# Side-chain substitutions in a nanobody against an antibiotic biosynthesis monooxygenase

A methionine on one of the target's β-strands was the most distinctive residue of the binding site, offering a side chain for hydrophobic packing and a backbone for hydrogen bonding. The target was an antibiotic biosynthesis monooxygenase from Actinomycetota, and the binder was a nanobody. All structures and binding effects described here were computed, so experiments might show something different.

Target sequence: MVIIAGTIQMDPDKVADAMPAIVALMTATWAEDGCIDYVLSADPVRAGGIRIFEKWESDEALAAHMKAPHMAEFQQKAGDFGITAMSVERFDGATASKLI

Starting nanobody: QVQLVETGGGLVQPGGSLRLSCTASGFSISNAFLRWVRQAPGKGLEWLSGIFTSIDFFTYADSVKGRFTISRDNAKNTLYLQMNSLQPDDTAVYFCAAVPTREEGNTIYINPMEYWGQGTQVTVSS

Predicted structure:
Amino acid sequence: MVIIAGTIQMDPDKVADAMPAIVALMTATWAEDGCIDYVLSADPVRAGGIRIFEKWESDEALAAHMKAPHMAEFQQKAGDFGITAMSVERFDGATASKLI
Amino acid sequence: QVQLVETGGGLVQPGGSLRLSCTASGFSISNAFLRWVRQAPGKGLEWLSGIFTSIDFFTYADSVKGRFTISRDNAKNTLYLQMNSLQPDDTAVYFCAAVPTREEGNTIYINPMEYWGQGTQVTVSS
């Protein structure tokens, strides 16, 4: 299982305008084979911050996601969001156990 | 000073191939978001392909997927667009554009400016 976690910082005034594209990306990604979880959400504390959390069954599923048409569409639109920083990490070999 | 210069355009017959080059100065293409865009006569800009070079992440518009290939040579600081199976409706001025990035620790900082080349003409005609 591969976990992706990170942040995107964008112009706080553009978050609302970016949200339709973010929702479209998440909705299309949920239909992909091997997508367990895929979340991009506005940070409730850091204005302009977007939190990233993804779970993928395999490296192959993640690689297919990176080539998907909806990723290309999002990349095309993201130029308008005033993104100033991003920090994204990959965690390999993760195992889940219930906490609650 | 950041500069992008496109070359490799020209006249080609339908079904032919061309390779466009975009040579950058003032920043390293290995730390950038780069893209190819075209403008056909009387039309708006059409995004074709993009690459986030630090992680070799690249994407294509559906209209060119399977025919066009984006690539780069870091040593020459040059981005390429290989265009195959060209048709008359591929006739356009082709531009490269870049947003330089800077990596610091786990964070990628993104330049607020997007830089454009002058464009190169591709004409597909008998």

Residues were numbered sequentially along each chain, without an antibody numbering scheme.

In the starting model, the nanobody's CDR3 ran along the target strand spanning Thr84 to Glu89. Its Ile108 and Ile110 paired backbone to backbone with target Met86 and Thr84, respectively, while its Tyr109 lay against Ala85 and its Asn106 bonded to Ser87 and Glu89. Binder Phe33 and Phe52 also rested on Met86. The rest of the site was mainly helical, with target Met66, Met71, Ala72, Gln75 and Gln76 facing binder Trp47, Phe57 and Thr59. Each step introduced a mutation into the best design so far, the incumbent, and was judged against it.

## Step 1: F52D

With F52D in CDR2, predicted binding was much weaker. The phenylalanine had rested on target Met86, whereas the aspartate variant could not be placed on the target with confidence. A short, charged side chain was probably a poor partner for methionine, providing little nonpolar surface and being costly to remove from water.

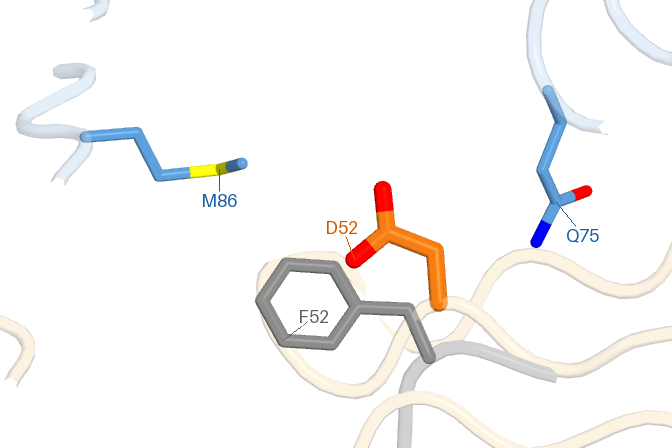
F52D overlaid on the incumbent's pose, with the old side chain in gray, the new one in orange and target Gln75 and Met86 in blue. These views use one predicted model apiece and draw its polar contacts as dashes; a bond that most other predictions lack is treated as absent in the text.

## Step 2: T107A

The CDR3 mutation T107A gave a far poorer predicted binder. Thr107 had only grazed target Ala85, Met86 and Ser87, yet with alanine no reliable complex emerged. Such faint contacts did not explain the loss, which may have reflected a role in shaping the loop.

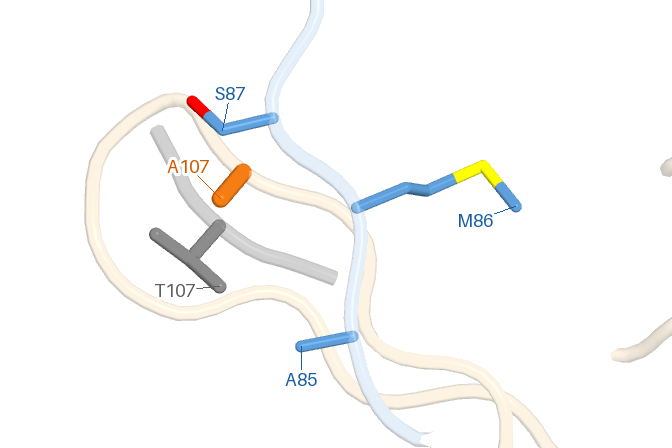
T107A overlaid on the incumbent's pose, beside target Ala85, Met86 and Ser87.

## Step 3: T107L

T107L was predicted to impair binding severely. Leucine offered more nonpolar surface where threonine had skimmed the target strand, but the binding mode became uncertain. Since both smaller and larger side chains had fared badly, lost bulk alone seemed an unlikely cause.

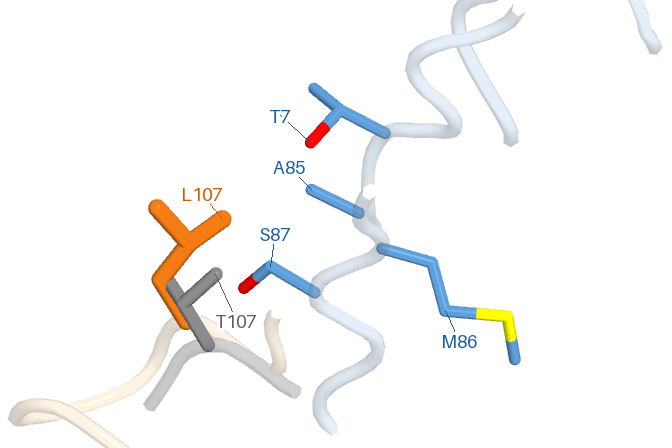
T107L with target Thr7, Ala85, Met86 and Ser87.

## Step 4: G50S

Predicted binding was weaker after G50S in CDR2. Gly50 had made only marginal contact with target Gln75, and the serine variant yielded no dependable pose. There may have been little room for a side chain here.

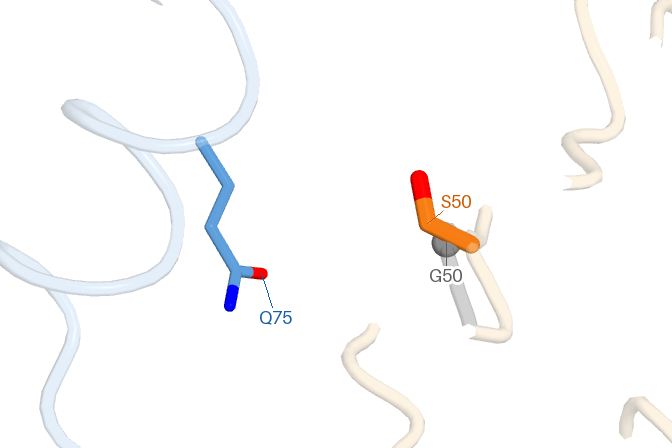
G50S next to target Gln75.

## Step 5: F57L

F57L, also in CDR2, left predicted binding about the same and was not retained. Phenylalanine had lain against target Met66 and Met71, while leucine reached only Met66. A smaller hydrophobic group apparently served about as well as the phenyl ring on this helical surface.

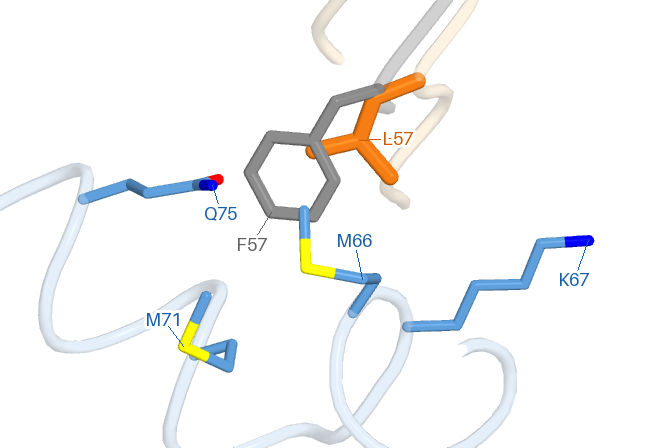
F57L among target Met66, Lys67, Met71 and Gln75.

## Step 6: I110P

The I110P variant was a much poorer predicted binder. This CDR3 isoleucine had packed along target Ile83 through Met86, and with proline no trustworthy pose remained. Proline lacks an amide hydrogen and constrains the chain, so it probably disrupted the backbone pairing with Thr84 as well as the packing.

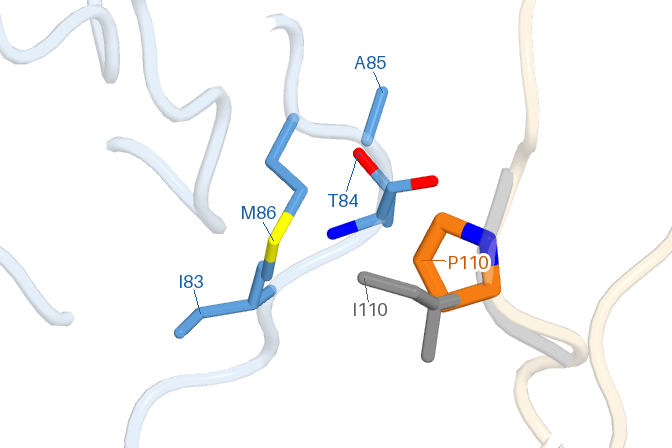
I110P overlaid on the incumbent's pose, with target Ile83, Thr84, Ala85 and Met86.

## Step 7: N106L

N106L in CDR3 made no appreciable difference to predicted binding, and the starting design remained the incumbent. The backbone hydrogen bond to target Ser87 persisted, while the hydrogen bond to Glu89 gave way to packing. Either that polar bond contributed little, or the leucine contact made up for it.

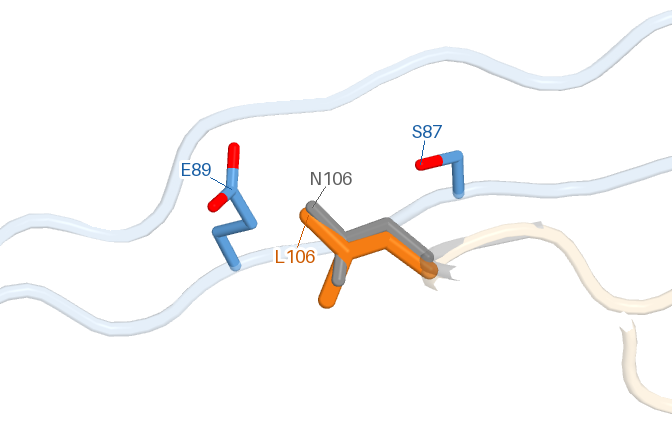
N106L beside target Ser87 and Glu89.

## Step 8: T107Q

T107Q made predicted binding much weaker. In place of threonine's light contact with the target strand, no convincing arrangement was found, although glutamine is also polar. The results at this position suggested a need for threonine's particular geometry, perhaps its closely held hydroxyl or its β-branching, which favors an extended backbone.

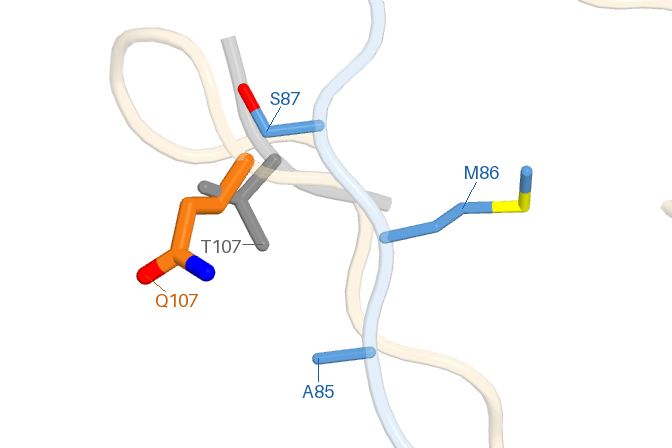
T107Q alongside target Ala85, Met86 and Ser87.

## Step 9: I110L

I110L was predicted to improve binding, and the variant became the incumbent. Leucine kept the backbone bond to target Thr84 and the packing against Ile83, Thr84 and Ala85, but no longer packed against Met86. Binder Phe33, in CDR1, also exchanged Met86 for target Gln75. The contacts alone did not account for the gain, though moving the side-chain branch away from the backbone may have eased the fit.

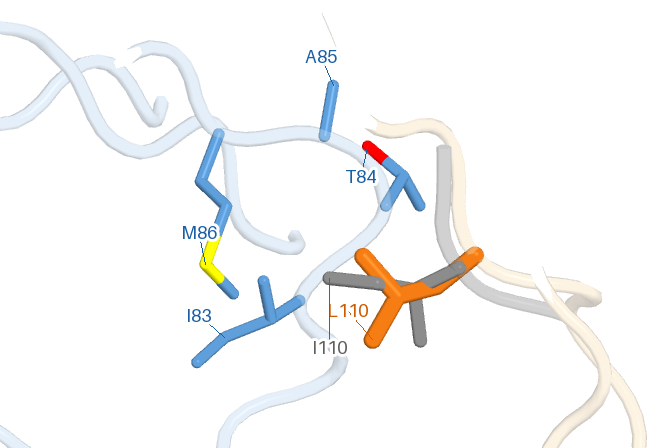
I110L with target Ile83, Thr84, Ala85 and Met86.

## Step 10: N106F

Predicted binding was essentially unchanged by N106F, so asparagine stayed. Like leucine, phenylalanine preserved the backbone bond to target Ser87 and leaned on Glu89 instead of hydrogen bonding to it. The position appeared to accept quite different side chains while its backbone remained engaged.

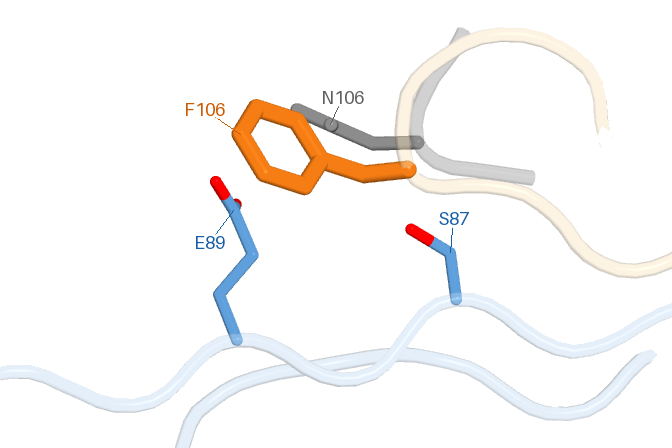
N106F near target Ser87 and Glu89.

## Step 11: F57W

F57W produced a better predicted binder and was carried forward with Leu110. In the incumbent, Phe57 had packed only against target Met66. Tryptophan extended across Met66, Met71 and Gln75 and formed a hydrogen bond to the Met66 backbone. The indole probably suited this patch because it combined a broad face for the methionines with an NH donor that phenylalanine lacks.

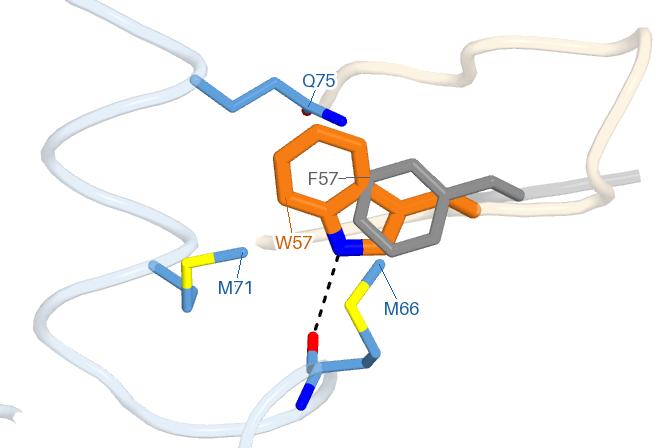
F57W with target Met66, Met71 and Gln75.

## Step 12: L110S

After L110S, predicted binding was far weaker. Leucine had covered target Ile83, Thr84 and Ala85, whereas the serine variant had no well-defined placement. Serine can still form backbone hydrogen bonds, so the result implied that a substantial hydrophobic side chain was also needed to hold this part of CDR3.

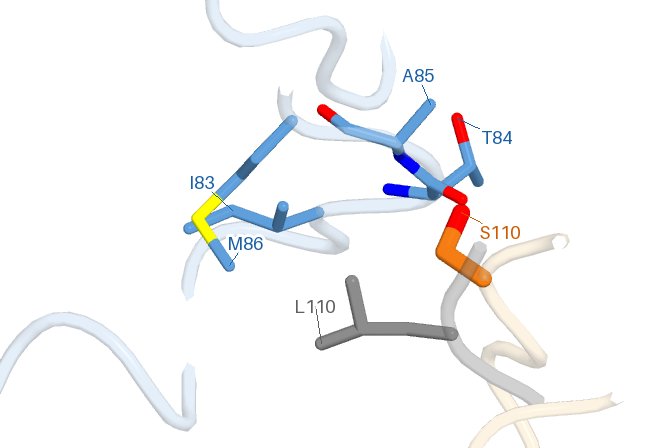
L110S overlaid on the incumbent's pose, near target Ile83, Thr84, Ala85 and Met86.

## Step 13: L110M

The L110M variant was about as good a predicted binder as the incumbent, which kept its leucine. Methionine maintained the packing with target Ile83 and Thr84 and the backbone bond to Thr84, giving up only Ala85. Its flexible, nonpolar chain seemed to fill much the same role.

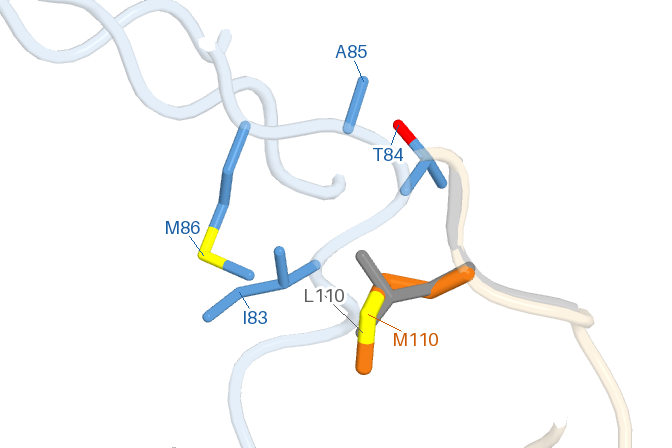
L110M beside target Ile83, Thr84, Ala85 and Met86.

## Step 14: W57T

W57T was predicted to impair binding greatly. Threonine still touched target Met66 but lost the hydrogen bond to its backbone and the packing with Met71 and Gln75. Binder Phe52 also shifted from target Met86 to Gln75. The small side chain was presumably unable to span the surface that the indole had covered.

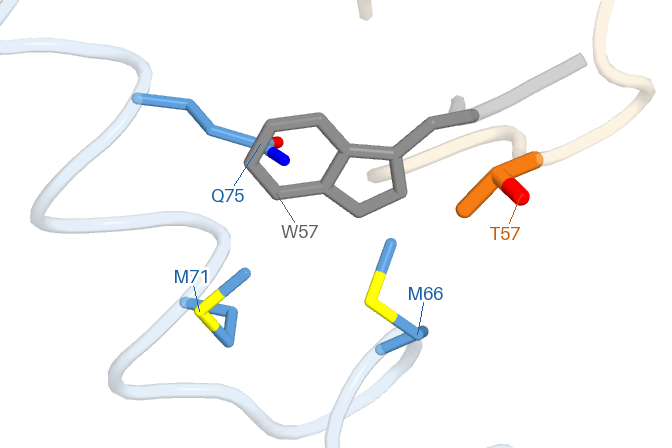
W57T among target Met66, Met71 and Gln75.

## Step 15: G50R

G50R yielded a poorer predicted binder. Where glycine had scarcely met target Gln75, arginine packed against it and hydrogen bonded to its backbone. However, binder Phe52, Thr59 and Leu110 lost their packing with target Met86, Gln75 and Ala85, respectively. Together with the serine result, this suggested that a side chain here unsettled the surrounding interface even when it made contacts of its own.

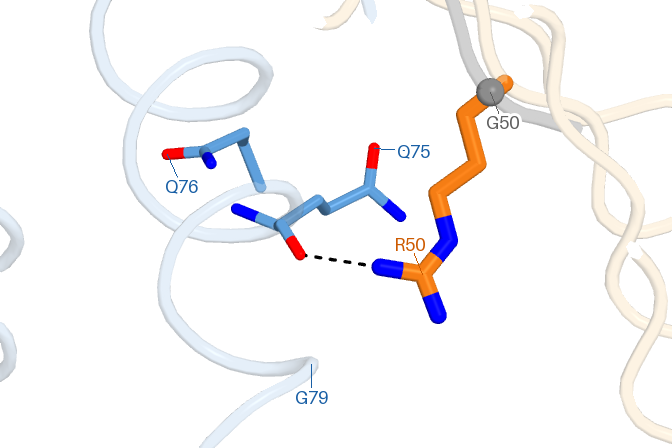
G50R with target Gln75, Gln76 and Gly79.

## Step 16: T59N

With T59N in CDR2, predicted binding was stronger, and this variant replaced the incumbent. Asparagine retained threonine's packing against target Ala72 and its hydrogen bond to Gln75, and added a hydrogen bond to the Met66 backbone. Its packing with Gln75 lapsed, as did that of binder Leu110 with target Ala85. The amide's ability to bridge Met66 and Gln75 plausibly outweighed these losses.

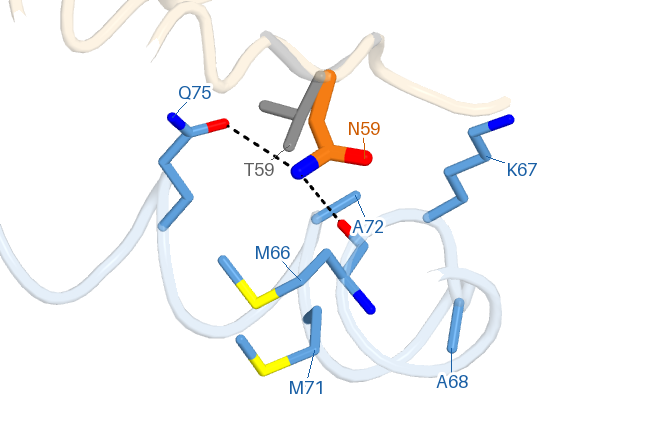
T59N amid target Met66, Lys67, Ala68, Met71, Ala72 and Gln75.

## Step 17: W57Q

The W57Q variant was a far poorer predicted binder. Of tryptophan's contacts, glutamine preserved only the packing with target Met66. Framework residues made new contacts, binder Trp47 against target Ala72 and binder Lys65 bonding to the backbone of target Lys67, but these did not compensate. A hydrogen-bond donor without the indole's shape and hydrophobic surface was apparently insufficient.

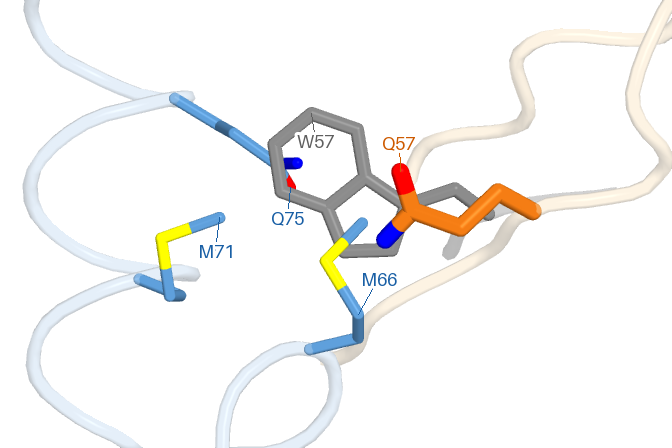
W57Q beside target Met66, Met71 and Gln75.

## Step 18: F52Y

F52Y had little effect on predicted binding and was not adopted. Tyrosine settled against target Gln75 instead of Met86, and binder Asn59 lost its hydrogen bond to Gln75. Set beside the aspartate result, this suggested that keeping a large ring mattered more than its exact partner.

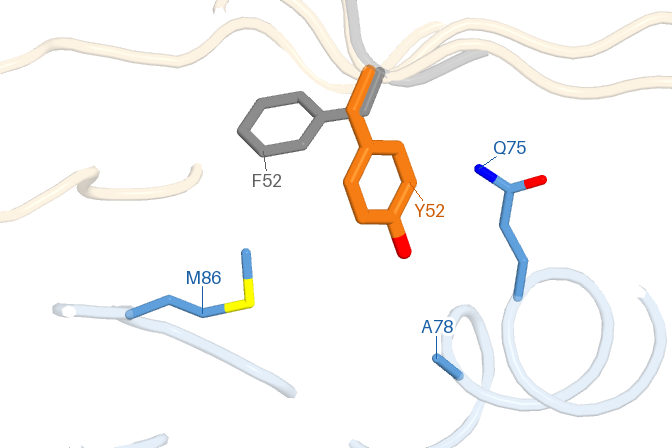
F52Y with target Gln75, Ala78 and Met86.

## The design carrying I110L, F57W and T59N

The best design overall combined I110L, F57W and T59N, and its predicted binding was much stronger than that of the starting nanobody. Its interface was modelled with confidence, with CDR3 paired along the target strand and CDR2 covering the helical patch.

Final nanobody: QVQLVETGGGLVQPGGSLRLSCTASGFSISNAFLRWVRQAPGKGLEWLSGIFTSIDWFNYADSVKGRFTISRDNAKNTLYLQMNSLQPDDTAVYFCAAVPTREEGNTIYLNPMEYWGQGTQVTVSS

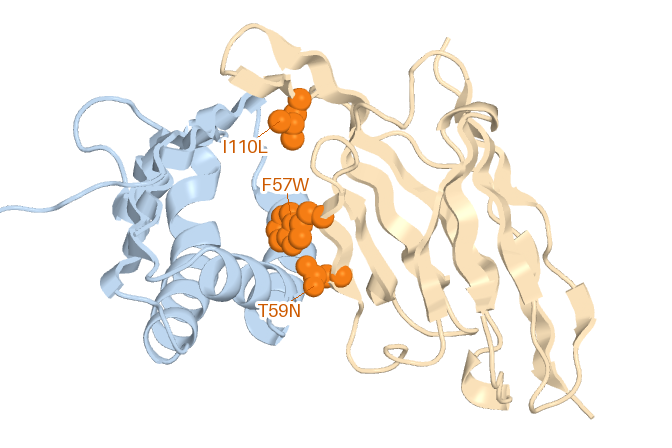
The whole final complex, with the target in pale blue, the binder in pale orange and binder side chains Trp57, Asn59 and Leu110 as orange spheres.

## What the predictions favored

Along the target strand, the predictions favored a CDR3 whose backbone bonded to Thr84, Met86 and Ser87. Binder position 110 called for a sizeable hydrophobic residue against target Ile83 and Thr84, with leucine or methionine preferred and proline and serine to be avoided. Binder Thr107 was best left alone despite its slight contact, whereas position 106 accepted asparagine, leucine or phenylalanine.

On the helical patch, the models preferred tryptophan at binder position 57, covering target Met66, Met71 and Gln75, and asparagine at position 59, with both residues bonding to the Met66 backbone. Smaller polar residues at position 57 carried a heavy predicted cost. Binder position 52, near target Met86 and Gln75, suited an aromatic ring and did not tolerate aspartate. Position 50 did best as glycine, since adding either a small or a large side chain there weakened predicted binding.